# Shaping a nanobody against an anti-sigma factor antagonist

The starting design is a nanobody (VHH) of 119 residues that sits across a largely helical face of an anti-sigma factor antagonist from Oleidesulfovibrio. Every structure and outcome here is a computed prediction, untested by experiment.

Target sequence: MTVWQSSISDNGALILEGEIDYSVAAQVRTALHRHIESSGGAVVLDMEKVSYIDSTGLALLIELRRKLQEQSREIRISAASVRVRQLFELTQIAPIFGLRKDRAD

Starting design: QVKLQESGGGLVQPGGSLRLSCASSVPLFSLNILGWYRQAPGKQRELVAGIIGPSVALYADSVKGRFTISRDDAKNTVFLQMNSLTTEDTAVYYCNAERISRKGIEQYWGQGTQVTVSS

Predicted starting complex, target first:
């Protein structure tokens, strides 16, 4: 069943945990949008505890980035699991999220 | 084994247009991410545009508004429509596909097609 959750760090980062795939996409989208509506400035995601993510999860991040760009806001990933890092490196989308290709994020 | 074959490159004047095609040996629905990358002489290969799943598109800032990525599942083909070309768009353009599963991420690359924008 669904094994994911979100929380807010002491520094205001949105922490995502668990598996993010199509079965939880609506819940994840709702949590992401709620966070951007309740915050200002750059959105910081902590994805260190995301054990699995697929193209559905990636699409959610791209949609969030597009929405934030409409508000002149940025999205950054402050920490990333092995799975998230692998996806970003192989797709070469790290620069889109403010990540440089020579970082070990 | 997924095979990708680009076509449609060539020489064009600044301000012109080209449409690149990428034919896939497998149905596009079996691939999770489809994209176009380019590499200019002396530079690193960079993402130009991608389609994630059936319809979520993304673009590098340098091409937003000028380039459009699309897919035609009946033809197993991905397209890149390039308008308002400048000399900075001169590069070899590569098609890429990714298959994502719990076992890992597989990437497939075409051989590339040259686009040259010059007066």
């Amino acid at each position: 069943m669904t094994v994911w959750q979100s929380s807010i760090s002491d520094n205001g980062a949105l922490i995502l945990e668990g598996e993010i795939d199509y079965s939880v996409a609506a819940q994840v989208r709702t949590a992401l949008h709620r966070h951007i509506e309740s915050s200002g400035g750059a959105v910081v995601l902590d994805m260190e505890k995301v054990s699995y993510i697929d193209s559905t999860g990636l699409a959610l991040l791209i949609e969030l980035r597009r929405k934030l760009q409409e508000q002149s806001r940025e999205i950054r990933i402050s920490a990333a699991s092995v799975r998230v890092r692998q996806l970003f490196e192989l797709t070469q989308i790290a620069p889109i999220f403010g990540l440089r290709k020579d970082r070990a994020d | 084994q997924v095979k990708l074959q680009e076509s449609g490159g060539g020489l064009v004047q600044p301000g012109g247009s080209l449409r690149l095609s990428c034919a896939s040996s497998v149905p596009l629905f079996s691939l999770n991410i489809l994209g176009w990358y380019r590499q200019a002489p002396g530079k690193q290969r960079e993402l130009v545009a991608g389609i994630i799943g059936p319809s979520v598109a993304l673009y590098a800032d340098s091409v937003k508004g000028r380039f459009t990525i699309s897919r035609d599942d009946a033809k197993n083909t991905v397209f890149l429509q390039m308008n308002s070309l400048t000399t900075e768009d001169t590069a070899v353009y590569y098609c890429n596909a990714e298959r994502i599963s719990r076992k890992g991420i597989e990437q497939y690359w075409g051989q590339g097609t040259q686009v040259t924008v010059s007066s």

Numbering runs sequentially along each chain and follows no antibody scheme. In the binder's CDR2 loop, I52, V56 and L58 lie along the target helix spanning S55 to E63, while the backbone of binder A57 hydrogen-bonds to target R66. In CDR3, I100 rests against target D54 and S55, R102 forms salt bridges with target E19 and D21, and I105 covers target Q86, L87 and L90. From the binder's framework, Y37 hydrogen-bonds to the backbone of target T91.

Each round makes substitutions in the parent, the best design so far, and is judged against it.

## CDR2 along the target helix

Round 1. What does L58I do in the binder's CDR2?

Prediction: Binding is expected to stay about the same, so the parent is kept. Leucine and isoleucine both lean on target I62. They are equal in size and similarly hydrophobic, and this contact seems indifferent to where the side chain branches.

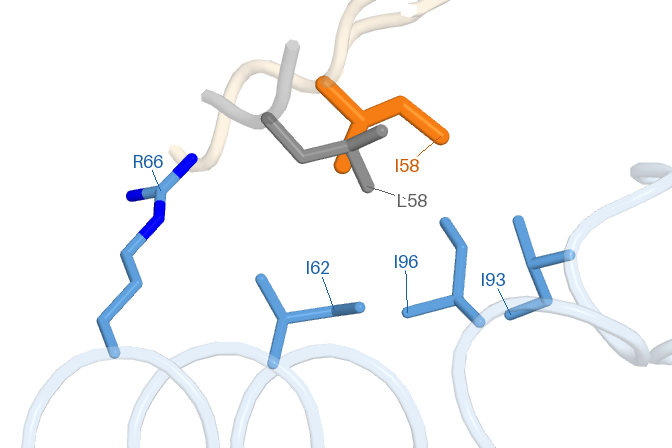
Binder L58I, with the old side chain gray, the new one orange, and target I62, R66, I93 and I96 blue. The close-ups each come from a single predicted structure, whose polar contacts are dashed; the discussion ignores those that don't recur across predictions.

Round 2. How does V56Y, in the same loop, fare?

Prediction: Predicted affinity falls sharply, and valine stays. Binder V56 nestles against target A59, I62 and E63, whereas the tyrosine variant cannot be placed reliably on the target. A plausible inference is that the aromatic ring needs more room than this helix surface offers.

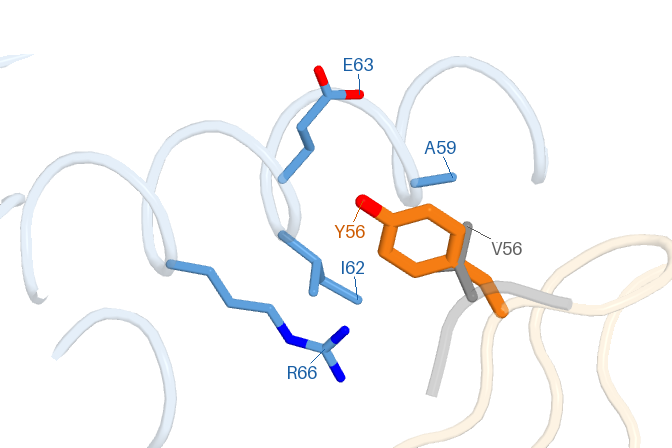
Binder V56Y beside target A59, I62, E63 and R66.

## CDR1 and its CDR3 neighbour

Round 3. What follows from I33S in CDR1?

Prediction: The substitution is predicted to diminish binding and is dropped. Binder I33 only grazes target L58, L87 and T91, and serine keeps no lasting contact. Even light cover of this mostly nonpolar patch may be useful, and a short polar side chain is poorly suited to provide it.

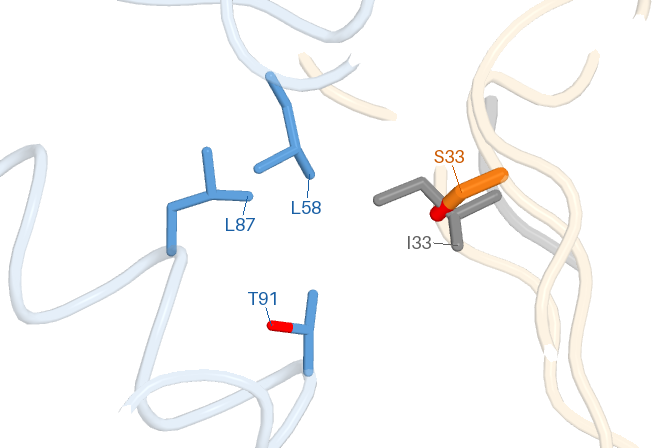
Binder I33S with target L58, L87 and T91.

Round 4. What about F29S, also in CDR1?

Prediction: The predicted effect is positive, and this design becomes the parent. Neither phenylalanine nor serine has a steady contact with the target, although elsewhere binder L58 now reaches target I96. Removing the ring might let the loops settle differently, but the local contacts do not explain the gain.

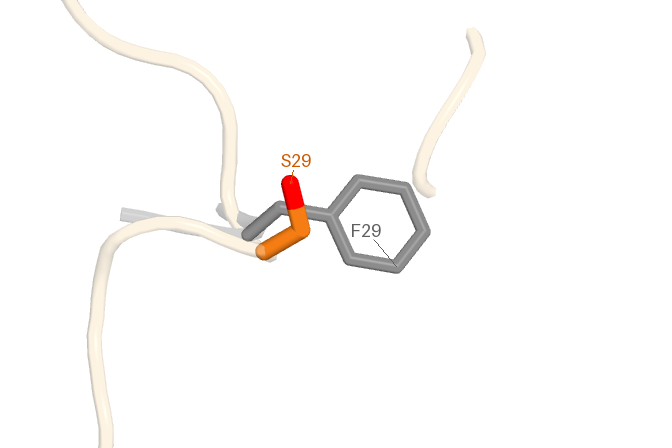
Binder F29S, with no target residue near enough to be drawn.

Round 5. What happens when N32D/I100V changes CDR1 and CDR3 together?

Prediction: The pair is predicted to boost binding, and both substitutions are carried forward. Binder position 32 brushes target S55 as either asparagine or the negatively charged aspartate. In the parent, I100 meets target D54, S55 and L87, while the shorter valine keeps only D54. Binder I52 also gains contact with target I62. Because the substitutions arrive together, neither can be credited alone.

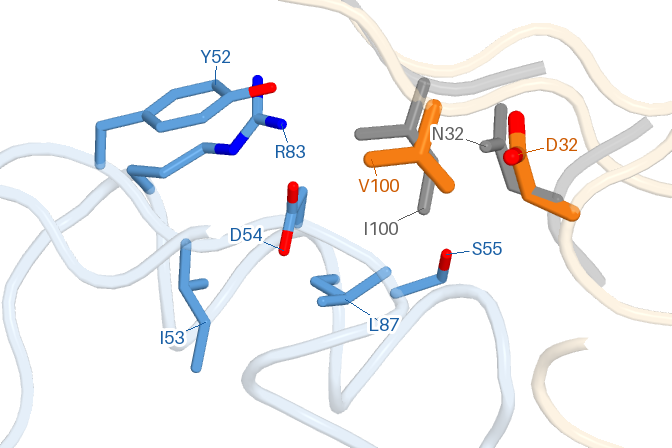
Binder N32D/I100V with target Y52, I53, D54, S55, R83 and L87.

## The helix face and the acidic loop

Round 6. How does the design respond to V56T in CDR2?

Prediction: Predicted affinity is essentially unchanged, and the parent stands. Threonine retains valine's contacts with target A59 and I62 but loses the one with E63. It has nearly the same branched shape, with a hydroxyl replacing a methyl group, which probably explains why it is tolerated where tyrosine is not.

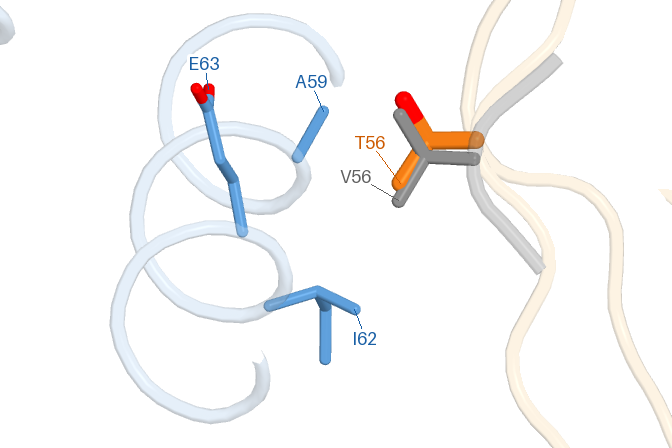
Binder V56T against target A59, I62 and E63.

Round 7. What is the effect of R102Y in CDR3?

Prediction: The predicted effect is strongly negative, so arginine remains. Binder R102 pairs its positive charge with target E19 and D21 and lies against target Y52. With tyrosine, no trustworthy bound arrangement emerges. Losing the salt bridges is a likely contributor, since a neutral ring cannot balance these acidic side chains.

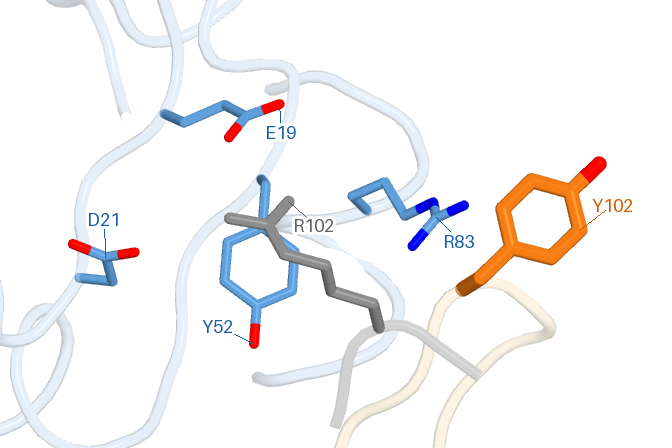
Binder R102Y near target E19, D21, Y52 and R83.

## The base of CDR3

Round 8. Where does E98L, at the start of CDR3, lead?

Prediction: Predicted affinity rises, and E98L joins F29S/N32D/I100V in the parent. The glutamate skims target L87, L90 and T91, and leucine makes similarly faint contact with L87 and T91. Elsewhere, binder I33 settles against target S55 and T91, while binder I52 and Q107 lose their packing against target I62 and L90, respectively. The benefit may come from removing a charge beside a hydrophobic patch, because shielding an unpaired carboxylate from water is costly.

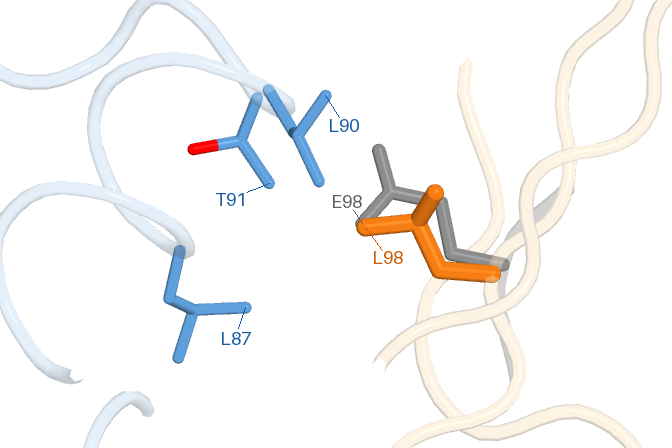
Binder E98L beside target L87, L90 and T91.

## CDR2 and CDR3 around the target helix

Round 9. What does I52R/L58N do in the binder's CDR2?

Prediction: Together they are predicted to diminish binding, and neither is kept. Binder I52 touches target S55, L58 and A59. Arginine gives up S55, extends to target I62 and T91, and hydrogen-bonds to the T91 backbone. Binder L58 covers target I62, I93 and I96, of which asparagine retains only I62.

The surroundings shift too. Binder Y37 moves its hydrogen bond from the backbone of target T91 to that of L90, binder Q107 loses its own bond there, and CDR1 picks up contacts with target S55 and L87. The new contacts may not repay placing polar groups on a hydrophobic surface, though the cost cannot be assigned to either substitution.

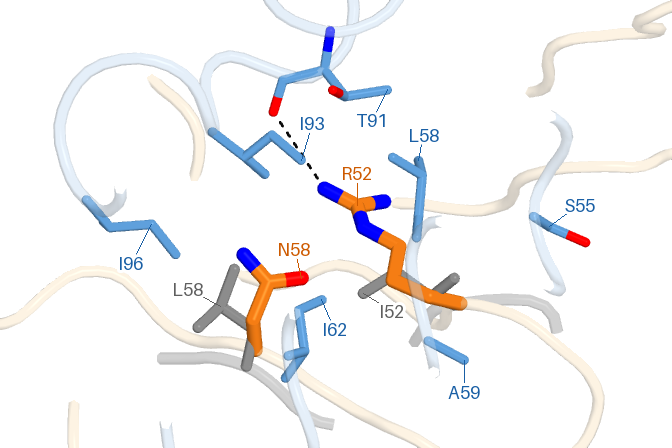
Binder I52R/L58N with target S55, L58, A59, I62, T91, I93 and I96.

Round 10. How does I52V/V100I, spanning CDR2 and CDR3, compare?

Prediction: The predicted effect is neutral, leaving the parent in place. Binder V52 keeps the contacts with target S55, L58 and A59 and adds I62, while binder I100 reaches target Y52 as well as D54. Against that, binder I33 parts from target S55, binder L58 parts from target I96, and binder Q107 loses its hydrogen bond to target L90. These gains and losses may roughly cancel.

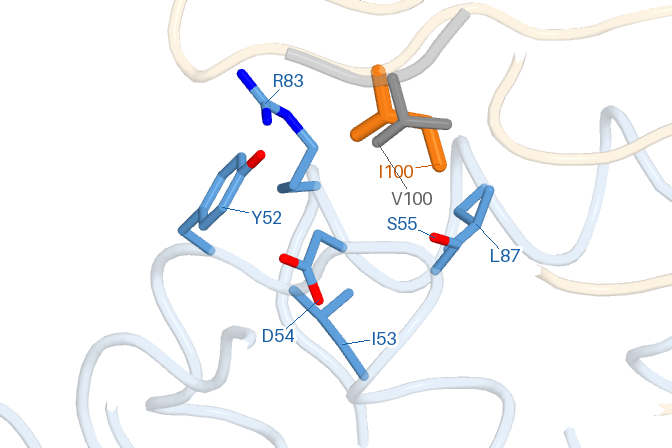
Binder V100I with target Y52, I53, D54, S55, R83 and L87.

Round 11. What comes of A57L in CDR2?

Prediction: Modelled binding holds level, and alanine is retained. Both residues hydrogen-bond to target R66 through their backbone. That interaction makes no direct use of the side chain, which is probably why the extra bulk matters little.

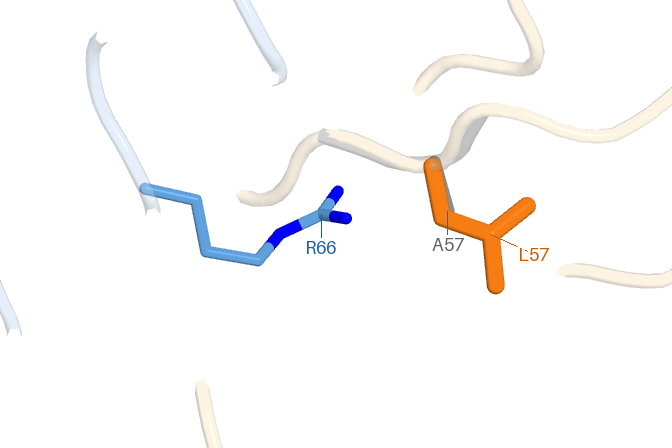
Binder A57L next to target R66.

Round 12. What does V100I do on its own?

Prediction: Predicted affinity hardly moves, so valine stays. Isoleucine adds target Y52 and S55 to valine's contact with D54, but binder I33 loses target S55, and the hydrogen bond from binder Q107 to target L90 disappears. Either side chain seems to serve. This hints that N32D mattered in round 5, although the parent has changed since then.

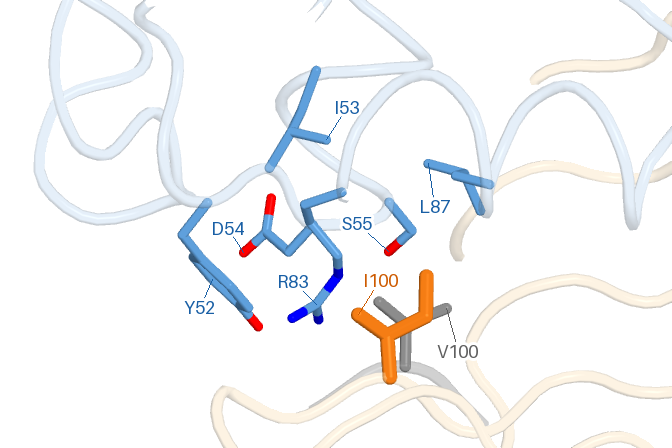
Binder V100I among target Y52, I53, D54, S55, R83 and L87.

Round 13. How does I52K/G53N play out in CDR2?

Prediction: Predicted affinity falls, and the pair is set aside. Lysine touches and hydrogen-bonds to target S55 but abandons isoleucine's contacts with target L58 and A59. Binder G53 lightly meets target S55, whereas asparagine finds no stable partner. Binder I33 also loses target T91, and binder Q107 loses its bond to target L90. Reduced hydrophobic cover could be responsible, but so could replacing a flexible glycine.

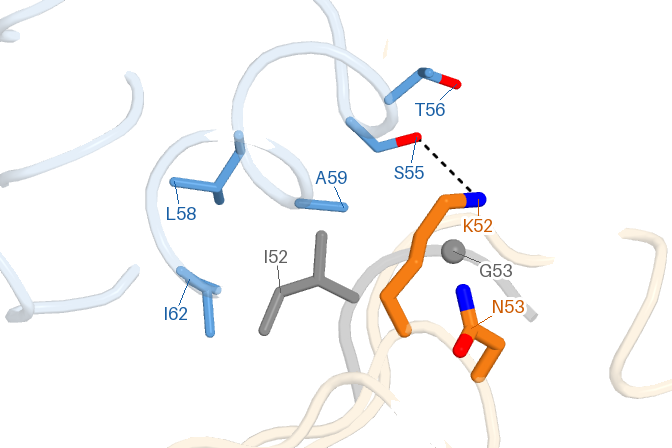
Binder I52K/G53N with target S55, T56, L58, A59 and I62.

## Around the target's charged side chains

Round 14. What happens with R102F in CDR3?

Prediction: The predicted effect is negative, and arginine is kept. Phenylalanine still lies against target Y52, but the salt bridges to target E19 and D21 vanish, as does the contact between binder I33 and target S55. The setback is smaller than with tyrosine in an earlier parent, yet both results suggest that a ring cannot stand in for the positive charge.

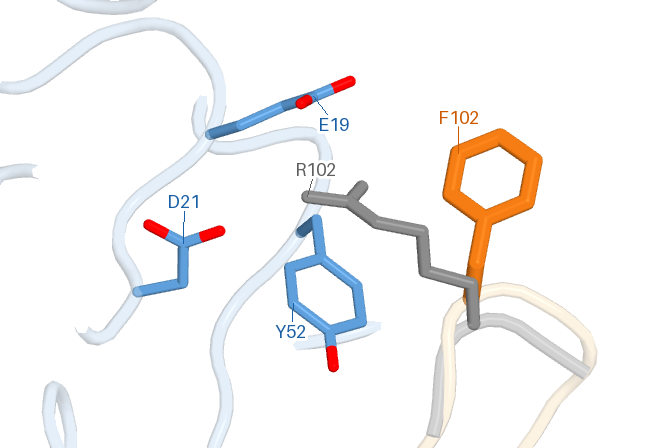
Binder R102F near target E19, D21 and Y52.

Round 15. How does V56D fare in CDR2?

Prediction: It is predicted to diminish binding greatly and is discarded. Of valine's contacts with target A59, I62 and E63, aspartate keeps only A59, while forming a salt bridge with target R66. Binder D32 and L47 gain contacts with target S55 and Q92, respectively, and binder Q107 loses its bond to target L90. The salt bridge apparently cannot make up for lost nonpolar contact and a negative charge placed near target E63.

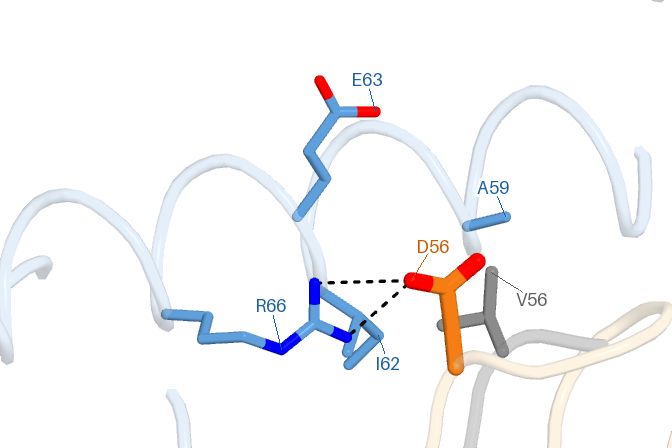
Binder V56D beside target A59, I62, E63 and R66.

Round 16. What does V56T do now that the parent carries E98L?

Prediction: Binding is again predicted to be about the same, and the parent is unchanged. Threonine preserves the contacts with target A59 and I62 and replaces valine's packing against target E63 with a hydrogen bond. That bond may merely compensate for those the hydroxyl would otherwise make with water.

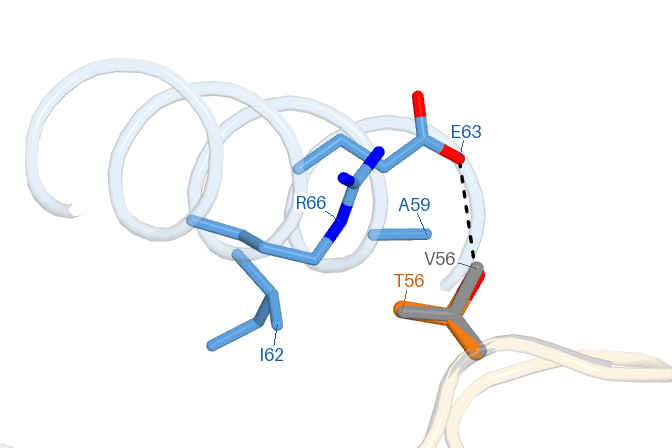
Binder V56T with target A59, I62, E63 and R66.

## The whole interface

The best design overall comes from round 8 and carries F29S/N32D/E98L/I100V. It is predicted to bind far better than the starting design, and its interface is modelled with confidence.

Final design: QVKLQESGGGLVQPGGSLRLSCASSVPLSSLDILGWYRQAPGKQRELVAGIIGPSVALYADSVKGRFTISRDDAKNTVFLQMNSLTTEDTAVYYCNALRVSRKGIEQYWGQGTQVTVSS

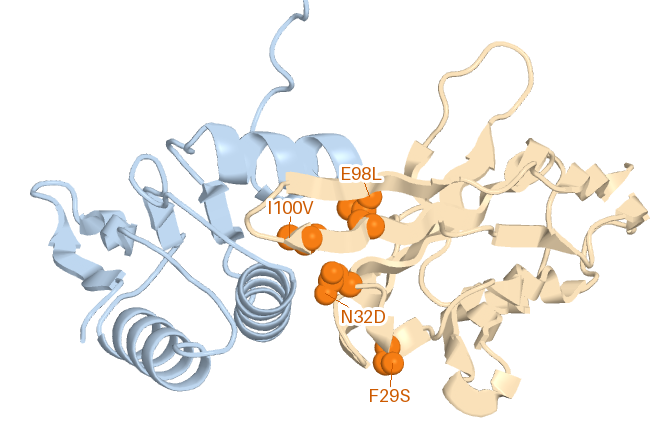
The final complex, with the target pale blue, the binder pale orange, and side chains that differ from the start as orange spheres.

Along the target helix bearing A59 and I62, the predictions favor aliphatic side chains: isoleucine or valine at binder position 52, and leucine or isoleucine at 58. Binder position 56 suits a small, branched, uncharged residue, either valine or threonine. Opposite target E19 and D21, they favor arginine at binder position 102.

Around target L87, L90 and T91, the predictions favor keeping binder I33 and placing leucine rather than glutamate at binder position 98. Binder I105 and hydrogen bonds from binder Y37 and Q107 also engage this region, while binder backbone groups hold target R66, R83 and Q92. Binder S29 is favored for reasons the contacts leave unclear, and binder D32 and V100 are supported as a pair.

The predictions argue against a bulky ring or negative charge at binder position 56, aromatic replacements at 102, and serine at 33. Long, positively charged side chains at binder position 52 also look unpromising, though they appear only alongside other substitutions. Across this surface, the predictions favor preserving hydrophobic fit and the existing charge pairing over trading them for new polar contacts.